Researcher: A serine sits among greasy and aromatic neighbours on the strands of our target, an outer membrane protein with a beta-barrel domain from Flavobacteriaceae. The binder is a helical minibinder of 90 residues.

The target sequence is MGLNIEGLLGYNLNSDITLVLSASNATMENKDLDLKYKLDKYAFQVNYDFGKSETSKFESIFGFSYVNFDKKLNLEDDNGLGIDLGVQVLFGLKSKLHYGLRIVSTYSSIAPGGILNAGAIFRYNL

The starting binder is SEDEEEVISFAEALLKELEDEDDDNAKKAKDALRKAVDTVKGGDPDKMGLVFFYLTIAFGLADLNPKMVRLFVEAHLKVMVVIAKHKRAQ

Modeller: That serine is the target's Ser105, and binder helices 3 and 4 lie across the strands around it. All structures and binding outcomes here are computed, not measured.

Researcher: Would you expect Leu61→Asn, in helix 3, to destabilise the complex?

Modeller: Yes, it is likely destabilised. Both side chains only graze the target's Leu116, and binder Phe59 loses target Thr106. A polar amide may suit this greasy edge less well. Leucine stays.

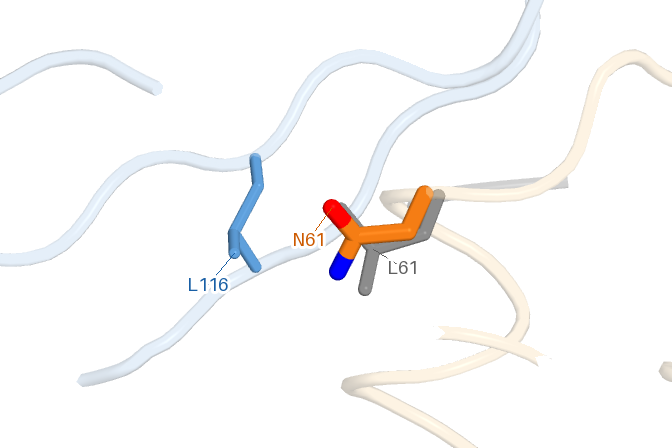
Leu61→Asn beside target Leu116, with the old side chain gray, the new one orange and target residues blue. The close-ups each come from a single predicted structure, whose polar contacts are dashed; the text goes by what most predictions agree on, which may be fewer bonds.

Researcher: Give me a call on Gly60→Leu in helix 3 with Leu64→Lys in the following loop: keep, cut, or indifferent?

Modeller: Cut; predicted binding worsens greatly, with no reliable placement of the binder. Gly60 normally makes a backbone hydrogen bond to target Ser105, and Leu64 rests against target Tyr107. Either crowding at the first or charge at the second could be responsible.

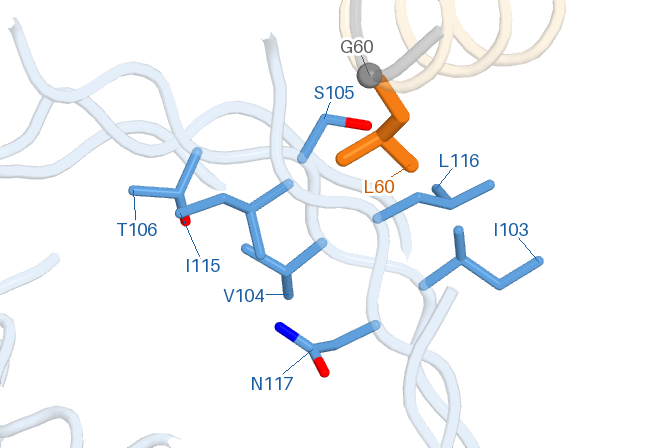
Gly60→Leu laid onto the earlier pose, near target Ile103, Ser105 and Leu116.

Researcher: Is Gly60→Glu with Ala84→Val, in helix 4, stronger or weaker than the working design?

Modeller: Far weaker in prediction, and again the pose is uncertain. Ala84 only brushes target Tyr48, so I suspect the charged side chain where glycine approaches the strand, though the pair can't be separated. Both are dropped.

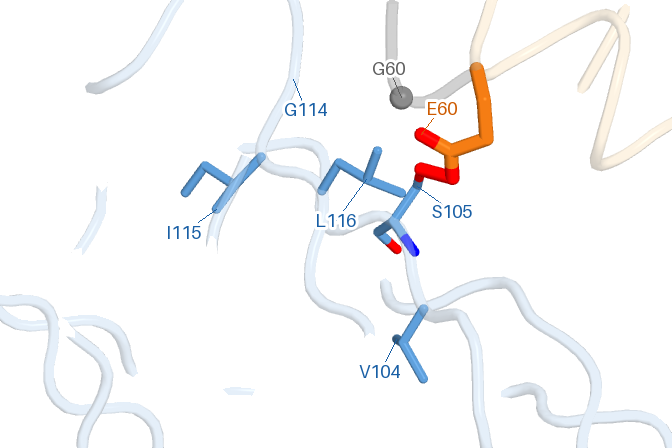
Gly60→Glu near target Ser105, Ile115 and Leu116.

Researcher: Does Lys28→Ile, in helix 2, make it bind better?

Modeller: Yes, predicted binding goes up, and this becomes the working design. Neither residue has a lasting target contact, so the effect looks indirect. Binder Phe52 trades target Phe62, Gly86 and Val87 for Phe50, while binder Thr56 gains target Ile103 and binder Phe59 gains target Ile83. The contacts don't reveal why.

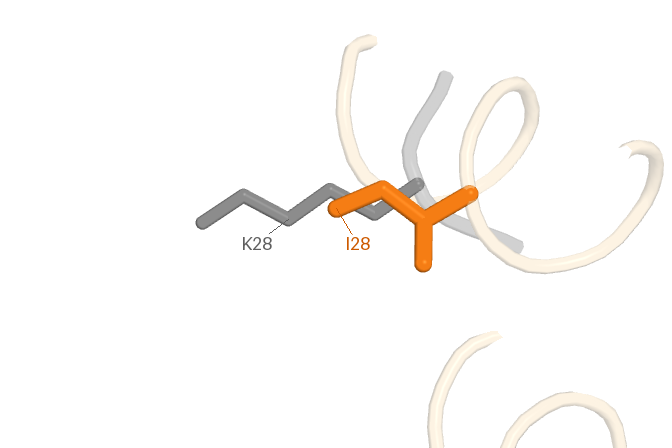
Lys28→Ile, with no target residue close enough to draw.

Researcher: Would Phe59→Trp in helix 3 with His76→Ser in helix 4 destabilise the complex?

Modeller: Yes, it is likely much destabilised, so both go. Phe59 spans the target's Ile83, Leu85, Ser105, Thr106 and Tyr107. Tryptophan adds a hydrogen bond to the Ser105 backbone but loses Thr106, and binder Gly60 loses its own bond. Ser76 gives up histidine's bond to target Ser60 and hardly reaches Leu85. Either swap could spoil the fit.

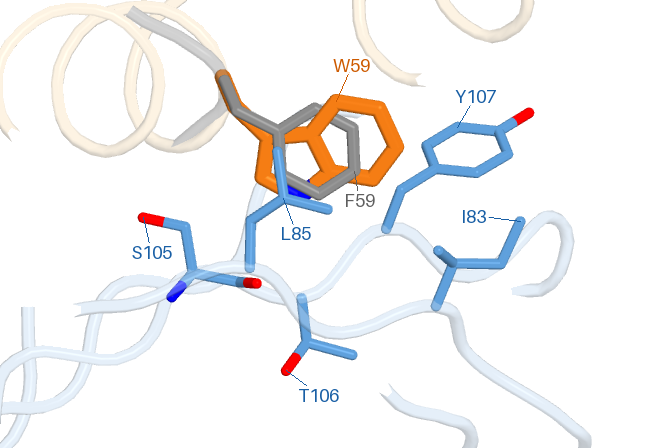
Phe59→Trp among target Ile83, Leu85, Ser105, Thr106 and Tyr107.

Researcher: Keep, cut, or indifferent on Asp63→Lys, in the loop after helix 3?

Modeller: Cut; modelled binding worsens. Neither side chain consistently touches the target. The three contacts gained with Ile28 disappear, although others form with target Phe62 and Leu116. Reversing the charge may shift the loop, but that is a guess.

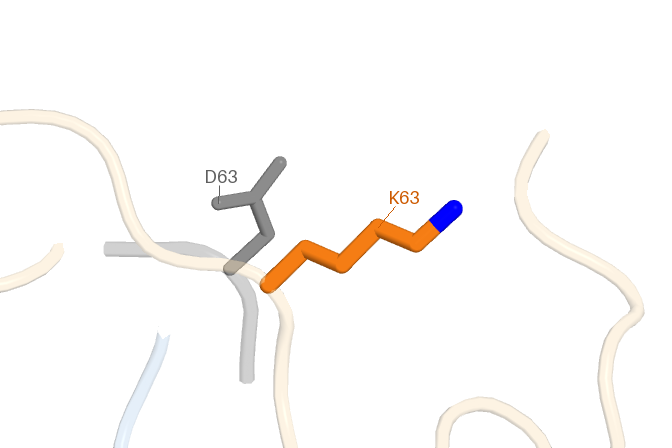
Asp63→Lys, with no target residue within drawing range.

Researcher: Is Phe53→Arg in helix 3 with Val69→Leu in helix 4 stronger or weaker?

Modeller: Much weaker by prediction, with no dependable bound arrangement, so neither stays. Phe53 covers target Val87, and Val69 meets target Tyr107. Arginine on a surface that probably faces lipid is the likelier culprit, though the larger leucine could contribute.

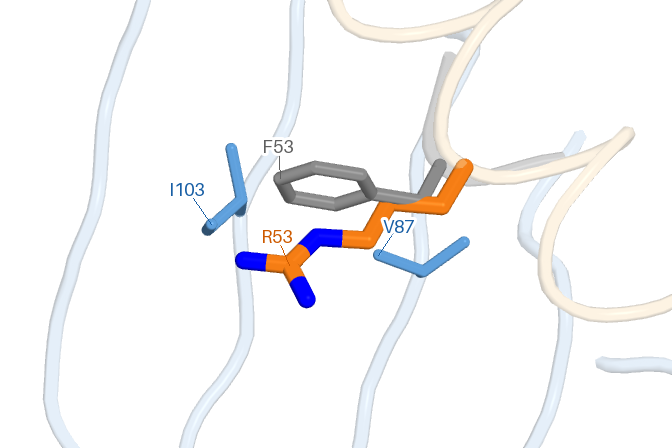
Phe53→Arg superimposed on the earlier pose, near target Val87 and Ile103.

Researcher: Does Phe59→Met with Phe72→Trp, in helix 4, improve binding?

Modeller: No, predicted binding stays about the same, and neither is adopted. Methionine retains the target's Leu85, Ser105 and Tyr107 but loses Ile83 and Thr106. Trp72 leans on Leu85, which phenylalanine only skimmed, and binder Ala62 gains a backbone bond to target Gly114. Gains and losses may cancel.

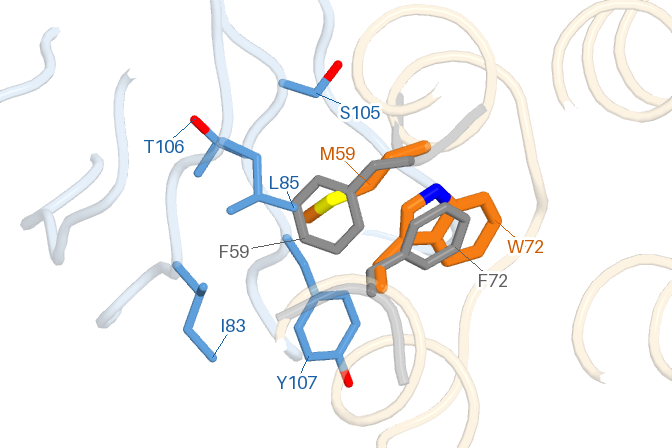
Phe59→Met and Phe72→Trp around target Ile83, Leu85 and Tyr107.

Researcher: Would you expect Leu50→Met in helix 3 with His76→Phe to destabilise the complex?

Modeller: No, it is likely stabilised, and both join the working design. Binder position 50 has no regular target contact either way. Phe76 gives up the hydrogen bond to target Ser60 but lies across Ser60, Ile61, Phe62 and Leu85, while binder Leu77 also reaches Phe62. Broader nonpolar coverage plausibly explains the gain, though neither swap is tested alone.

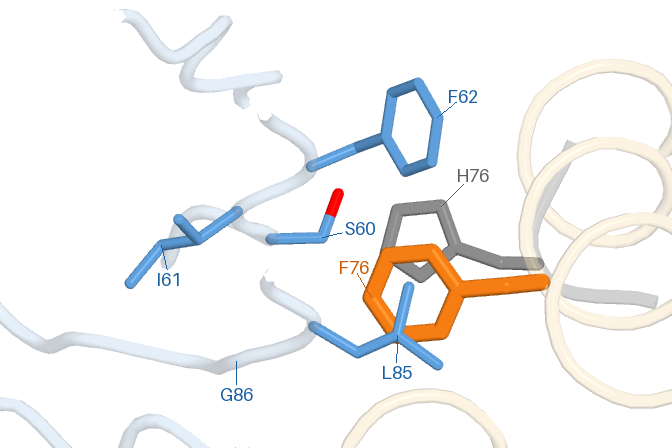
His76→Phe against target Ser60, Ile61, Phe62 and Leu85.

Researcher: What is your call on Leu77→Met, in helix 4?

Modeller: Indifferent; predicted binding is flat. Methionine meets target Phe62 as leucine does, although binder Phe76 loses that contact. Either greasy chain seems adequate, and leucine remains.

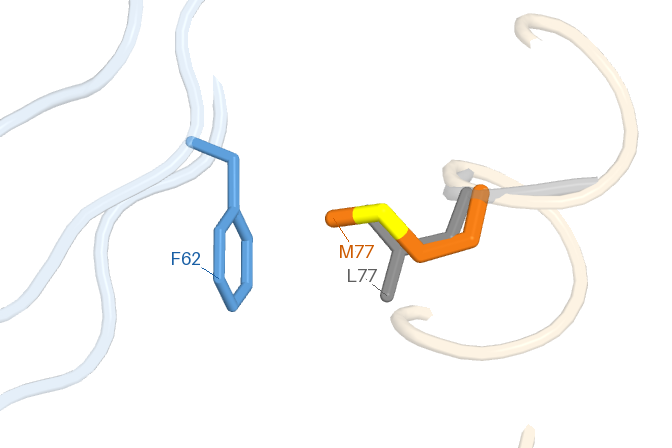
Leu77→Met beside target Phe62.

Researcher: Is Phe59→Leu with Phe76→Tyr stronger or weaker than the working design?

Modeller: Weaker, as modelled, so both are discarded. Leu59 holds only the target's Leu85 and Ser105, losing Ile83, Thr106 and Tyr107. Tyr76 keeps the ring's contacts and adds hydrogen bonds to the backbone of target Ile61 and Gly86. Lost coverage, a poorly accommodated hydroxyl, or both could be the cost.

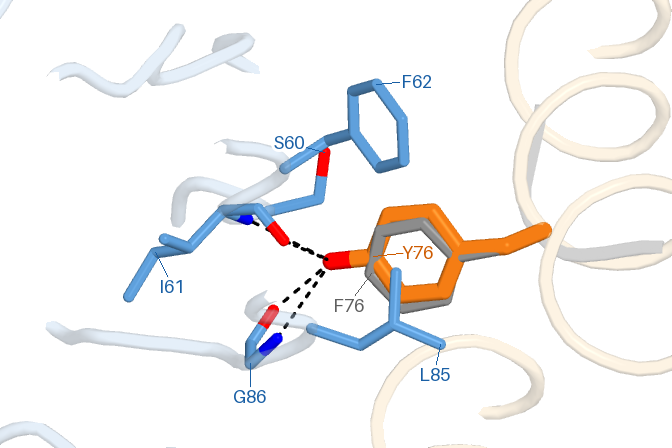
Phe76→Tyr near target Ser60, Ile61, Phe62, Leu85 and Gly86.

Researcher: Do Thr56→Ser and Gly60→His, both in helix 3, make it bind better?

Modeller: No, it is predicted to bind far worse, and neither is kept. His60 touches the target from Ile103 to Ser105 and at Leu116, and hydrogen-bonds to Ser105. But Ser56 loses threonine's backbone bond to Ser105 and its contact with Ile103, and binder Phe59 loses target Ile83 and Thr106. Histidine may wedge the helix away despite its own contacts.

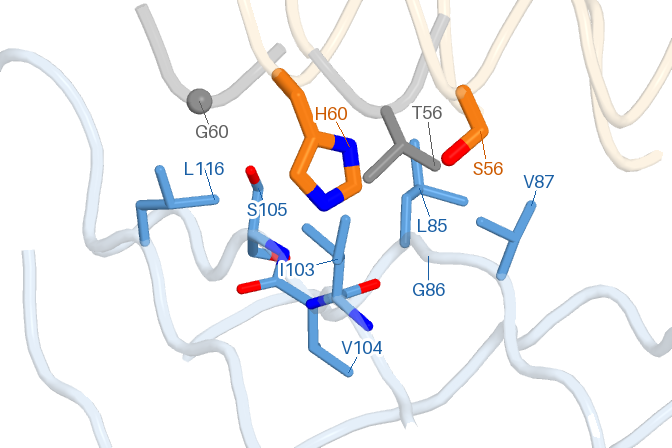
Thr56→Ser and Gly60→His near target Gly86, Ile103, Ser105 and Leu116.

Researcher: Would Met80→Tyr, in helix 4, destabilise the complex?

Modeller: No, stability likely stays the same. Both residues sit against target Tyr48. Binder Phe52 gains that ring too, while binder Ala84 loses its backbone bond to it. The extra aromatic brings no evident benefit, so methionine stays.

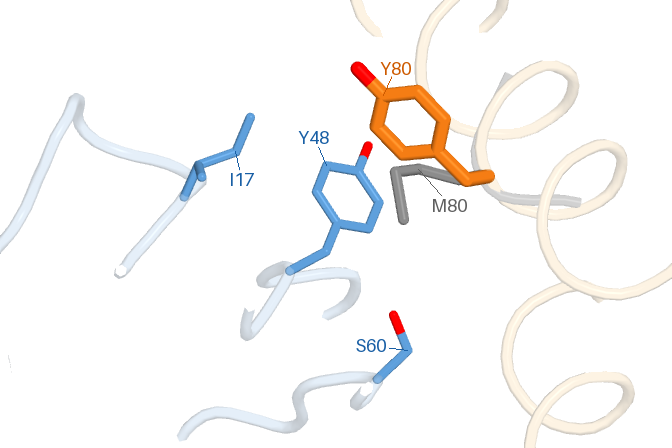
Met80→Tyr near target Ile17, Tyr48 and Ser60.

Researcher: Keep, cut, or indifferent on Phe52→His, in helix 3?

Modeller: Indifferent; computed binding is flat, and phenylalanine stays. Histidine loses target Phe50 but keeps Ser60 and hydrogen-bonds to it. Binder Lys87 also gains a salt bridge with target Asp49. These polar contacts may offset the lost aromatic one.

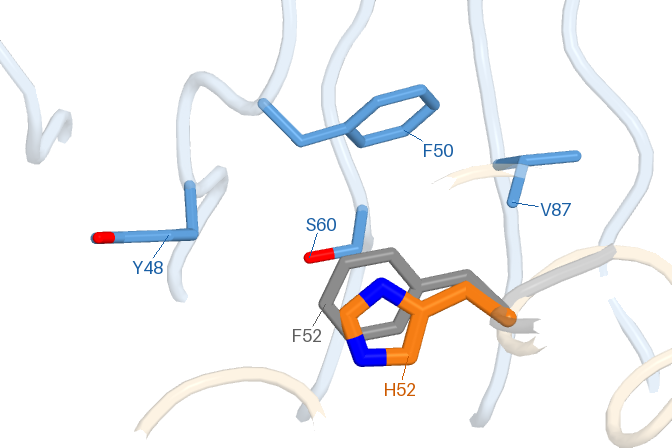
Phe52→His near target Tyr48, Phe50 and Ser60.

Researcher: Is Thr56→Ala stronger or weaker?

Modeller: Neither; it is predicted about on par and isn't carried forward. Alanine loses target Ile103 but keeps Gly86 and the bond to Ser105, which needs only the binder's backbone. So threonine's hydroxyl looks dispensable, which points more suspicion at histidine in the Ser56 and His60 mutant.

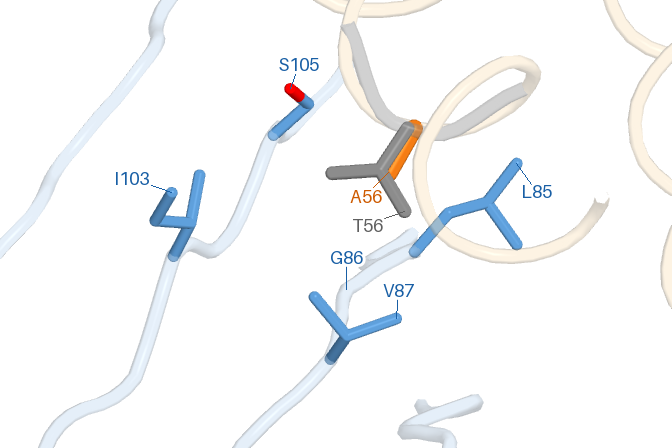
Thr56→Ala near target Gly86, Ile103 and Ser105.

Researcher: Does Val73→Phe with Phe76→Tyr, both in helix 4, improve binding?

Modeller: No, predicted binding is worse, so both go. Phe73 touches target Phe62 as valine does. Tyr76 again bonds to the backbone of target Ile61 and Gly86, but loses Phe62. Both Tyr76 mutants fall behind, perhaps because the strand backbone is already well hydrogen-bonded, though each carries a second swap.

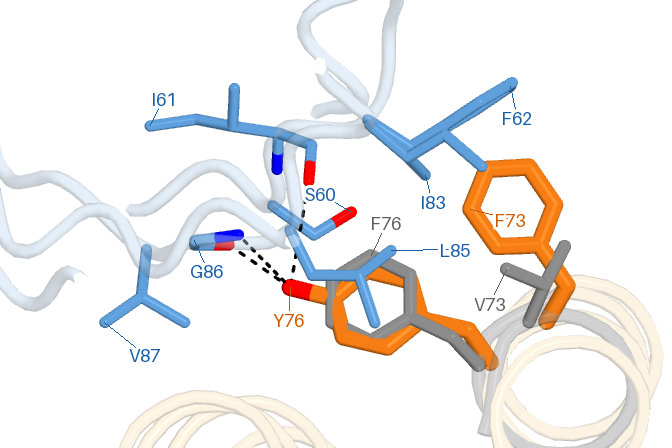
Val73→Phe and Phe76→Tyr near target Ile61, Phe62, Leu85 and Gly86.

Researcher: Would you expect Ile83→Val, in binder helix 4, to destabilise the complex?

Modeller: No, stability is likely unchanged. Valine still reaches the target's Tyr48 and Phe50, so the extra carbon seems to matter little. The working design keeps isoleucine.

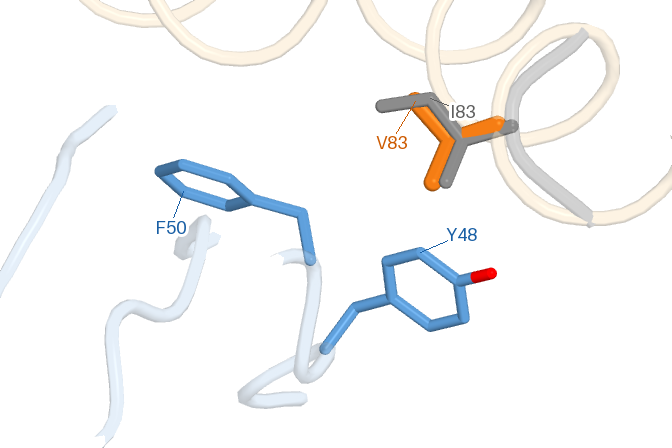
Binder Ile83→Val beside target Tyr48 and Phe50.

Researcher: Give me a call on Phe53→Val with Gly60→Met.

Modeller: Cut; predicted binding worsens. Val53 scarcely reaches target Val87, which phenylalanine covers. Met60 finds target Leu116, but binder positions 56 and 60 both lose their backbone bonds to Ser105. That again suggests a side chain keeping the helix off the strand.

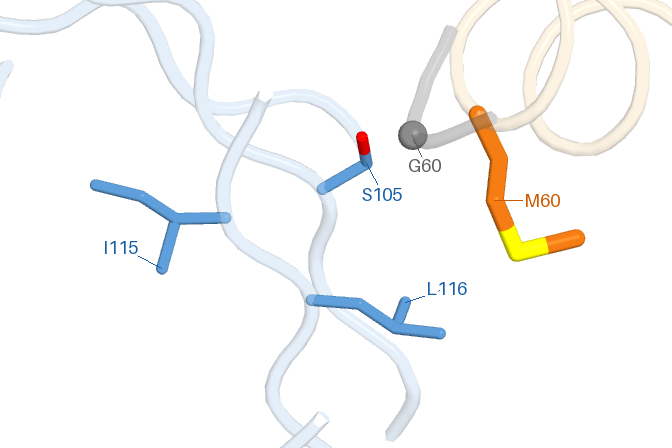
Gly60→Met near target Ser105, Ile115 and Leu116.

Researcher: Which design comes out best overall?

Modeller: The one with Lys28→Ile, Leu50→Met and His76→Phe. It is predicted to bind far better than the start, with a confidently modelled interface.

Its sequence is SEDEEEVISFAEALLKELEDEDDDNAKIAKDALRKAVDTVKGGDPDKMGMVFFYLTIAFGLADLNPKMVRLFVEAFLKVMVVIAKHKRAQ

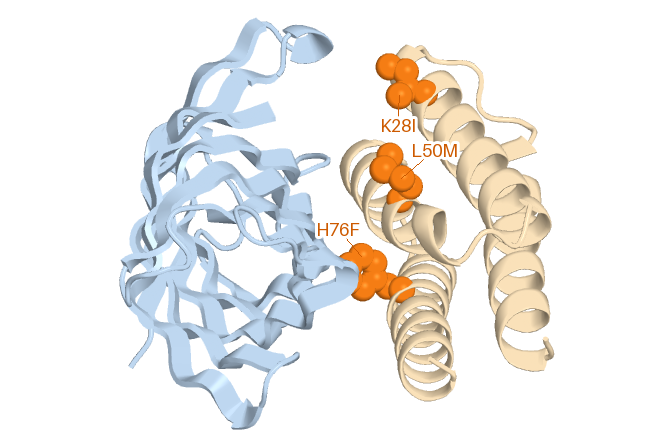
The final complex, target pale blue and binder pale orange, with side chains that differ from the start as orange spheres.

Researcher: What does this target want from a binder?

Modeller: The predictions favor a largely nonpolar face held close to the strands. In helix 3, that means Gly60 and a small residue at 56, both bonding through backbone to target Ser105. Binder Phe59 covers the patch from target Leu85 to Tyr107, and Phe53 covers target Val87. Greasy binder residues at 61, 64 and 69 meet target Leu116 and Tyr107.

In helix 4, they favor Phe76 over the target's Phe62 and Leu85, with binder Lys87 pairing with target Asp16 at the edge. Binder positions 52, 77, 80 and 83 tolerate the swaps tried. Away from the interface, Ile28 and Asp63 are preferred to lysine.

Avoid bulk at binder position 60, charge on the greasy face, and polar or smaller replacements for Phe76, remembering that this evidence comes from paired swaps. Extra hydrogen bonds alone do not promise better predicted binding.